The starting design is a 93-residue minibinder set against nucleoside-diphosphate kinase, with its fourth and fifth helices facing a helix near the target's C-terminus. The structures are computed, and every mutation's effect on binding is judged in silico rather than measured.

Target sequence: MKEQTVVLVKPDGVRRGIIGEIMARFERVGLKLVAAKLIWVDKTQVGKHYPDKKDYLTSVGKKTLENYQKYGLDANENLGTNDPYKIGKMVRMWNMEFLSSGPVMALLLEGPEAVQIVRKIIGHTFPSEALPGTIRGDLSLDSAYLSNSQKRTTLNLVHASGNKEEALFEKKLWFKRSEIYSY

Starting binder sequence: GLEALINIVEAYVKRFAATDDEAERQAILEEFLKQPMIKGLRKIFVDDLEPEVLFDFLQRVAKVEDPADRRQEVKEFFKLFEDDEAFQEFVNQ

Co-folded model of the target and the binder:
């Protein structure tokens, strides 16, 4: 059974010059690279990548509020609202602005349980909480505390598909059939 | 073509929504995979339309309570394939 997943090395990872290091970590465990391209996308494509459905945005906003409480920060003072949906929309806009701010290295990786294995290799969403040995834990210092206090997206180097349906959606979004190889 | 495909998928979403039992959902999935239009589509998109992907999709859409919203979710799923010549050829005959 060949499972496929999408990884994006985001503009922070590309600017740092660590695309090769990141790719090597996936190949080291036996994942097969079946598509790759360096691309600078416009806001139309990044808008498709980040869901704008109310339930999703509200859940993002609730997590952001939890981080504010955890760090003793006032969301209403910093963001101008305590509404989880409005906060989720702000976070989505930050993510879209960031992902379109420079080139992205898009990868399609293949292997048994690739979605789960890739997410294990990249580590926790927040680098400060990512274990040593993971991409984010080894290569970034950023945190939810720092990014929220600075009103920006967390600089966490990579995106990976969250589940198999997401992986299908992102595969079709980022790659044409002619760019994907079977070997 | 496409309208018939959407109608088939909606019928199976409704069956998923009618049960919380995983074993029943797996049996419903097995019937779904045997539907001629689904078999045909899977032959074209073998790496994309795996049983686990289709199970997760049916399960996700089944959580949507409004039938009109369910239909829209099904339409959005197949929009992933709308620019593929093989898909268009398949749904149009």
């Amino acid at each position: 059974m060949k499972e496929q997943t999408v990884v994006l090395v985001k503009p922070d990872g590309v600017r740092r010059g660590i695309i090769g290091e990141i790719m090597a970590r996936f190949e080291r465990v036996g994942l097969k690279l079946v598509a790759a391209k360096l691309i600078w996308v416009d806001k139309t494509q990044v808008g498709k990548h980040y869901p704008d459905k109310k339930d999703y945005l509200t859940s993002v906003g609730k997590k952001t509020l939890e981080n504010y409480q955890k760090y003793g920060l006032d969301a209403n003072e910093n963001l101008g609202t305590n509404d989880p949906y409005k906060i989720g929309k702000m976070v989505r806009m930050w993510n879209m602005e960031f992902l379109s701010s420079g080139p992205v290295m898009a990868l399609l990786l293949e292997g048994p349980e690739a979605v789960q294995i890739v997410r294990k290799i990249i580590g926790h969403t927040f680098p400060s909480e990512a274990l040593p040995g993971t991409i984010r834990g080894d290569l970034s210092l950023d945190s939810a505390y720092l990014s929220n206090s600075q009103k920006r997206t967390t600089l966490n180097l990579v995106h990976a598909s969250g589940n198999k349906e997401e992986a299908l959606f992102e595969k079709k979004l980022w790659f044409k059939r002619s760019e994907i190889y079977s070997y | 073509g496409l309208e018939a495909l959407i109608n088939i998928v909606e019928a199976y979403v409704k069956r998923f929504a009618a049960t919380d039992d995983e074993a029943e959902r797996q049996a419903i999935l097995e019937e779904f995979l045997k539907q001629p239009m689904i078999k045909g589509l899977r032959k074209i998109f073998v790496d994309d339309l795996e049983p686990e992907v289709l199970f997760d999709f049916l399960q996700r859409v089944a959580k949507v309570e409004d039938p009109a919203d369910r239909r829209q979710e099904v339409k959005e799923f197949f929009k992933l394939f709308e620019d593929d010549e093989a898909f268009q050829e398949f749904v149009n005959q």

From binder helix 4, E52 pairs with target K164, while F57 and R60 meet target E165. From helix 5, F77 and L80 rest against target L168, with L80 also reaching F169 and F81 lying along K172. Salt bridges link binder E73 and E76 to target K53, binder D48 to K171 and K172, and binder D84 to R177. Each candidate carries one mutation and is compared with the parent sequence, the best design so far.

## A86G

Does it matter if binder A86, which only grazes target R177 from helix 6, becomes glycine? The mutation is predicted to be neutral, and the parent sequence stays.

G86 has no lasting contact with the target, and the salt bridge from binder E52 to target K164 also disappears. The alanine's methyl group probably adds little here.

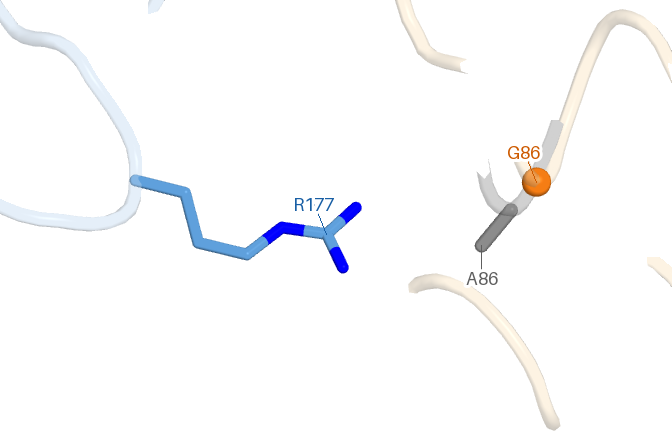
A86G beside target R177, with the old side chain gray, the new one orange and target residues blue. Only one of the repeated predictions is pictured each time, with dashes for its possible hydrogen bonds; the discussion ignores those that don't recur across predictions.

## F57M

Binder F57 lays its ring against target E165, so what happens with a methionine there? The candidate ranks about level with the parent sequence and is not kept.

M57 still leans on E165 and adds a hydrogen bond to it through the backbone. Nearby, binder V53 and D56 engage target K164 as E52 loses its salt bridge. Another large nonpolar side chain seems able to cover the same surface.

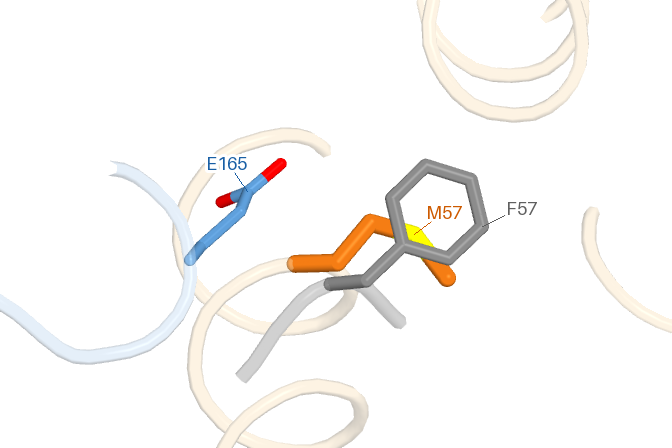
F57M shown with target E165.

## D84S

What does D84S do to a binder loop residue that forms a salt bridge with target R177? The ranking hardly moves, leaving the parent sequence in place.

The short, uncharged serine holds no regular contact with the target. The aspartate's ion pair may be worth little, or contacts gained by binder V53 and D56 at target K164 may offset its loss.

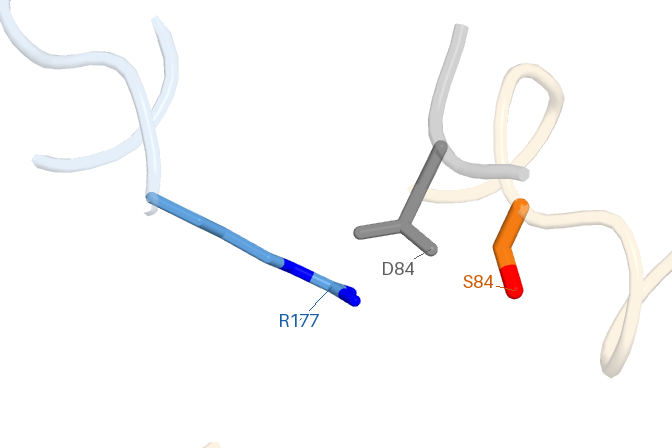
D84S next to target R177.

## D47E

Binder D47 sits in a loop and just brushes target K171. How does the longer glutamate fare? D47E is predicted to be neutral and is set aside.

E47 now rests against target Q4 and forms no salt bridge, while binder E76 loses its pairing with target K53. The extra reach apparently finds nothing of much value.

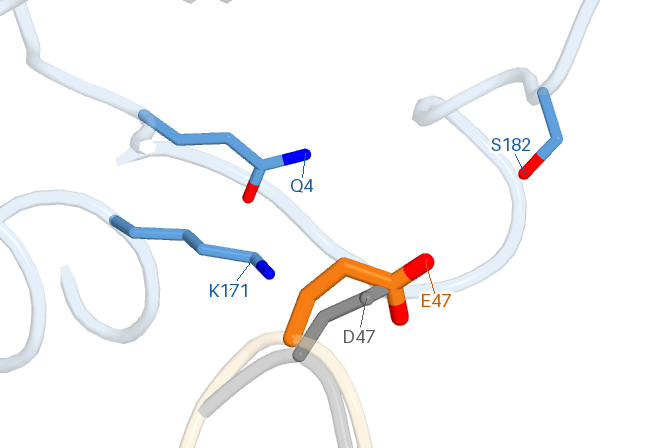
D47E with target Q4, K171 and S182.

## D56Q

In helix 4, binder D56 makes only glancing contact with target K164 and E165. What follows if it becomes glutamine? This candidate outperforms the parent sequence in silico and takes its place.

Q56 lies against target N163 and K164 and hydrogen-bonds to the backbone of K164 and E165, while binder V53 also settles against K164. Glutamine is longer than aspartate, and its neutral amide can both donate and accept hydrogen bonds. It likely suits this spot because it reaches the backbone without bringing a negative charge close to E165.

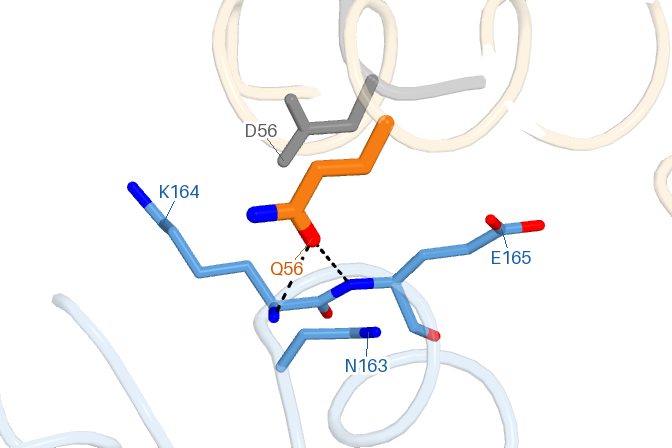
D56Q alongside target N163, K164 and E165.

## L80V

Binder L80, in helix 5, touches target L168, F169 and K172. What is the effect of valine in its place? L80V ranks lower, so the parent sequence keeps its leucine.

V80 still meets F169 and K172 but no longer reaches L168. Valine is a carbon shorter and probably fills this greasy patch less completely. Its branching next to the backbone also tends to suit helices less well.

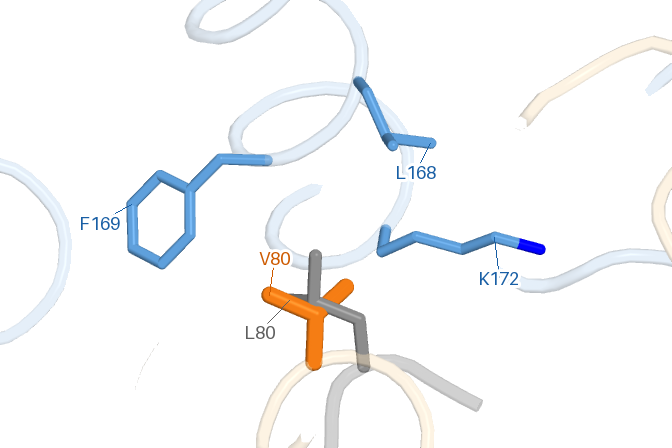
L80V against target L168, F169 and K172.

## D84E

Binder D84 pairs with target R177, so what changes when D84E lengthens the side chain and keeps the charge? The mutation is predicted to be beneficial, and it joins D56Q in the parent sequence.

E84 forms salt bridges with both K172 and R177 of the target, and binder D48 gains one with R177. Since serine here makes no apparent difference, the advantage probably comes from an acid long enough to work between the two basic residues.

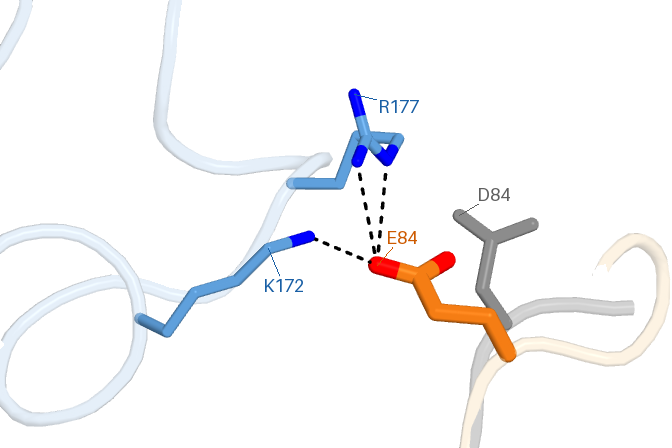
D84E with target K172 and R177.

## D48A

Binder D48 touches target L168 and forms salt bridges with K171, K172 and R177. How does the design respond to alanine here? It ranks much as before, and the mutation is not carried forward.

A48 keeps the L168 contact and gives up the salt bridges. Elsewhere, binder E50 pairs with target K164, V53 and F57 gain contacts with target E165, and F81 leaves target K172. These shifts may balance out, or the lost ion pairs may be weak, as they often are where water competes for them.

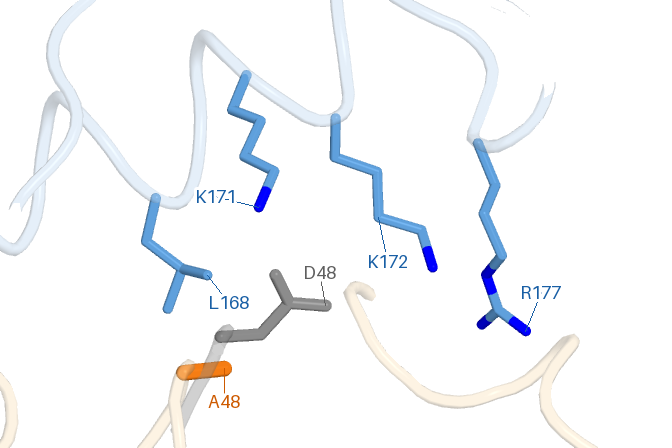
D48A among target L168, K171, K172 and R177.

## I8V

Does I8V, at a position in binder helix 1 with no sustained target contact, make a difference? The prediction is neutral, and the parent sequence is unchanged.

V8 also stays clear of the target. Losing one carbon away from the interface is presumably easy to absorb.

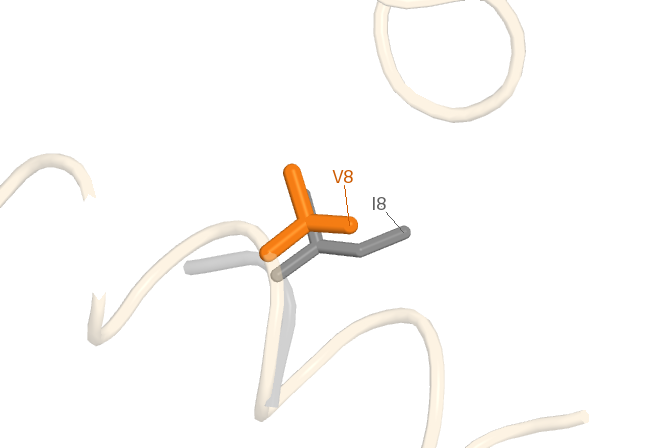
I8V, with no target residue near enough to draw.

## R60K

Binder R60 lies along target E165 and forms a salt bridge with it, close to the like charge of target K53. What happens with lysine? The candidate underperforms in silico and is dropped.

K60 keeps the salt bridge but loses the close packing against E165, and a new pairing of binder E50 with target K164 does not make up the difference. Arginine's broad, flat guanidinium group likely supplies a fit that charge alone cannot.

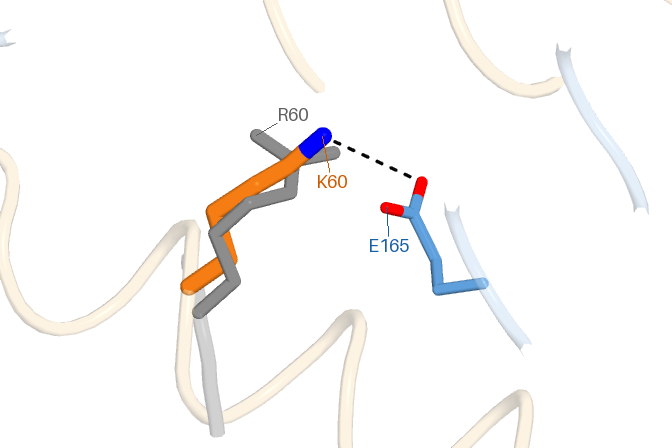
R60K facing target E165.

## F57Q

What comes of replacing binder F57, which rests on target E165, with glutamine? F57Q is predicted to be strongly deleterious, and the phenylalanine stays.

The complex cannot be modelled with confidence, so there are no new contacts to interpret. Glutamine is about as long as the tolerated methionine but much more polar, which suggests that length alone is not enough here.

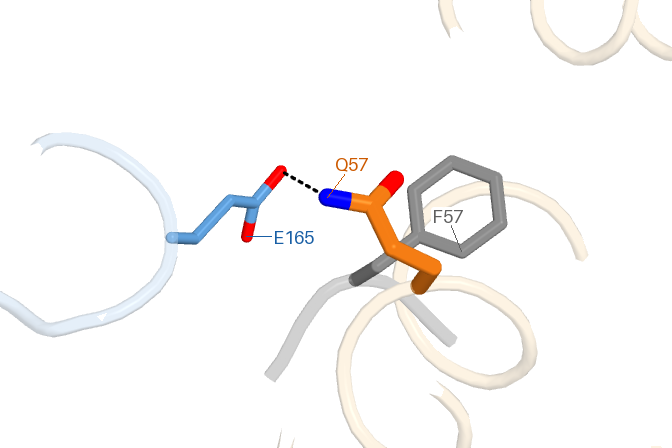
F57Q shown with target E165.

## L80V with D56Q and D84E

Binder L80 still touches target L168, F169 and K172. How does valine do now that the parent sequence also carries D84E? Again it ranks lower and is not kept.

V80 retains F169 and K172 and loses L168. Binder F81 picks up a contact with L168, but that does not seem to replace the leucine's reach.

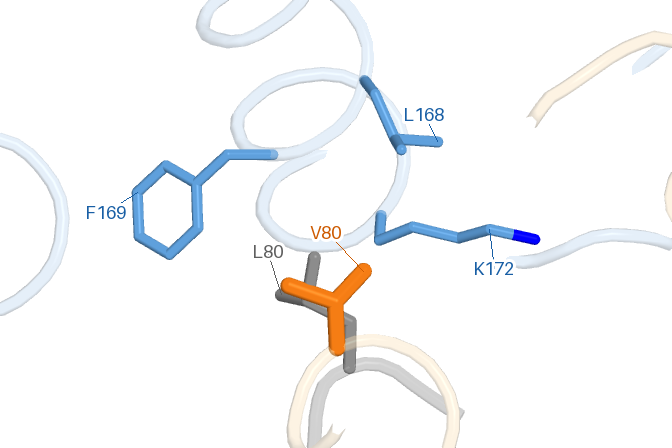
L80V with target L168, F169 and K172.

## L80Y

What if binder L80, with its contacts to target L168, F169 and K172, becomes tyrosine? The candidate underperforms by a wide margin in silico, and the parent sequence stands.

Y80 touches F169 and K172 but misses L168, although binder E50 and F57 gain polar contacts with target K164 and E165. With both a smaller and a larger residue ranking lower, the site appears to favor leucine's particular shape.

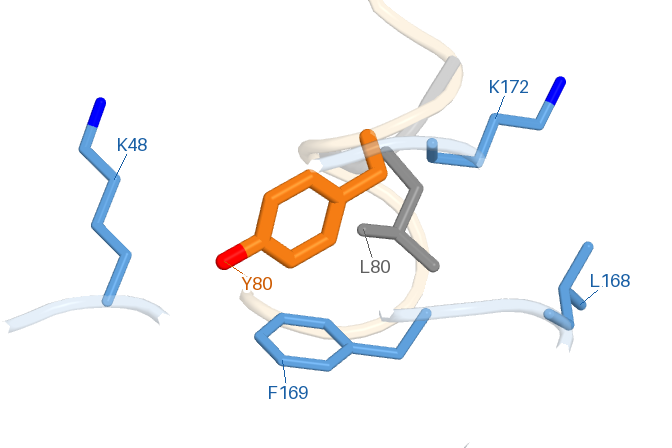
L80Y amid target K48, L168, F169 and K172.

## V9G

Binder V9, in helix 1, makes no regular contact with the target. What does glycine do there? V9G ranks higher and becomes part of the parent sequence, alongside D56Q and D84E.

G9 does not engage the target either. At the interface, binder E50 pairs with target K164, the backbone of F57 hydrogen-bonds to target E165, and F81 meets target L168, while D48 loses its bridge to target R177. The binder may be settling a little differently, but the same added contacts appear in lower-ranking candidates, so they do not explain the gain.

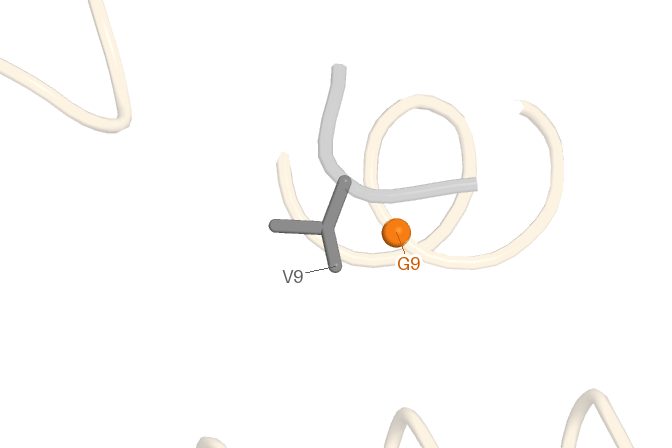
V9G, with no target residue close enough to show.

## F57A

Binder F57 now both leans on target E165 and hydrogen-bonds to it through the backbone. How does alanine compare? It ranks far lower and is discarded.

A57 keeps no dependable contact with the target. Although alanine has the same backbone atoms, the hydrogen bond goes too, suggesting that a bulky side chain helps seat this part of helix 4.

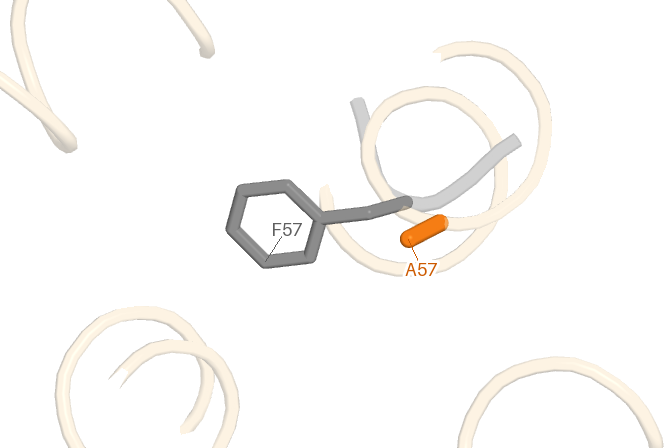
F57A, with the old binder laid onto the new pose and no target residue near enough to draw.

## L80Y with V9G

In the parent sequence carrying V9G, binder L80 touches target L168 and F169. What does tyrosine do in this setting? The mutation is predicted to be deleterious, and leucine remains.

This time Y80 contacts L168, F169 and K172, with hydrogen bonds to the backbone of L168 and from its own backbone to K172. Binder D83 also pairs with K172. However, binder F57 loses its packing against target E165, and F81 leaves L168 and K172. The larger ring seems to make its contacts at its neighbors' expense.

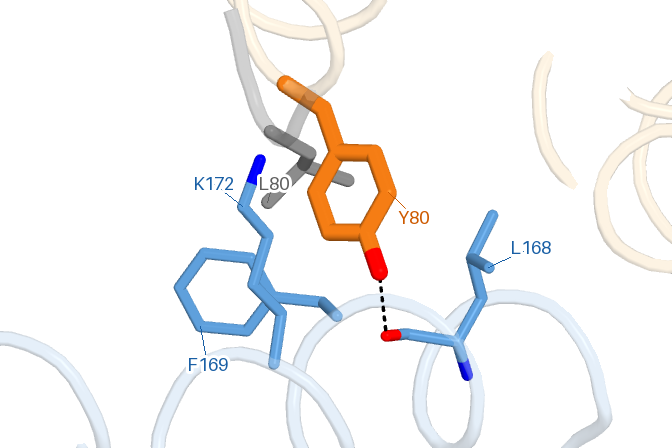
L80Y beside target L168, F169 and K172.

## F57H

How does histidine fare in place of binder F57, with its ring contact and backbone hydrogen bond to target E165? F57H is predicted to be neutral, so the parent sequence is retained.

H57 both rests against E165 and hydrogen-bonds to it. Histidine is polar, like glutamine, but its flat ring may preserve the broad contact that phenylalanine and methionine provide.

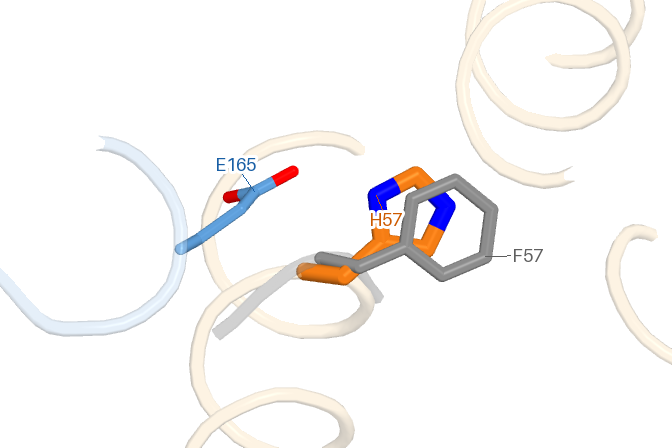
F57H next to target E165.

## What this target wants

The best design carries V9G, D56Q and D84E. It ranks far higher in silico than the starting design, and its interface is predicted with confidence.

Final binder sequence: GLEALINIGEAYVKRFAATDDEAERQAILEEFLKQPMIKGLRKIFVDDLEPEVLFQFLQRVAKVEDPADRRQEVKEFFKLFEDEEAFQEFVNQ

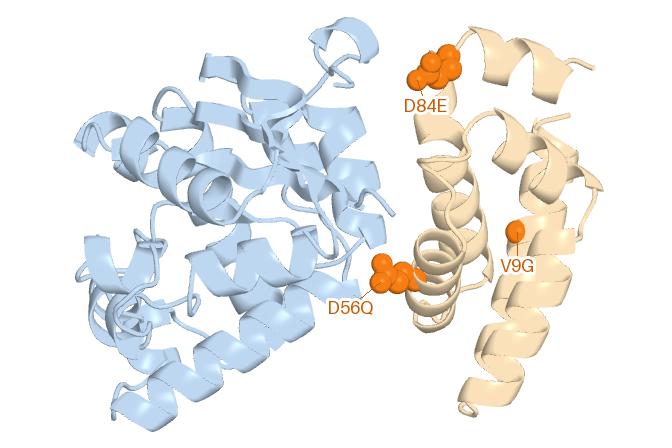
The whole final complex, with the target pale blue, the binder pale orange and side chains that differ from the start as orange spheres.

The predictions favor a close fit by binder helix 4 around target N163, K164 and E165. That means glutamine at binder position 56 to reach the target's backbone, and arginine rather than lysine at 60. Position 57 calls for a ring or a large nonpolar side chain: phenylalanine, methionine and histidine rank alike, while alanine and glutamine are best avoided.

On helix 5, leucine at binder position 80 is favored against target L168 and F169, with both valine and tyrosine predicted to weaken binding. Binder F77 and F81 add nonpolar contact nearby, though neither is varied here.

Around this core, binder acids meet the target's basic residues, and the preferred one at position 84 is glutamate, which spans target K172 and R177. Not every salt bridge appears essential, since removing the aspartate at binder position 48 or 84 is predicted to be neutral. Glycine at binder position 9 is also favored, but with no clear structural reason, it offers little guidance for other binders.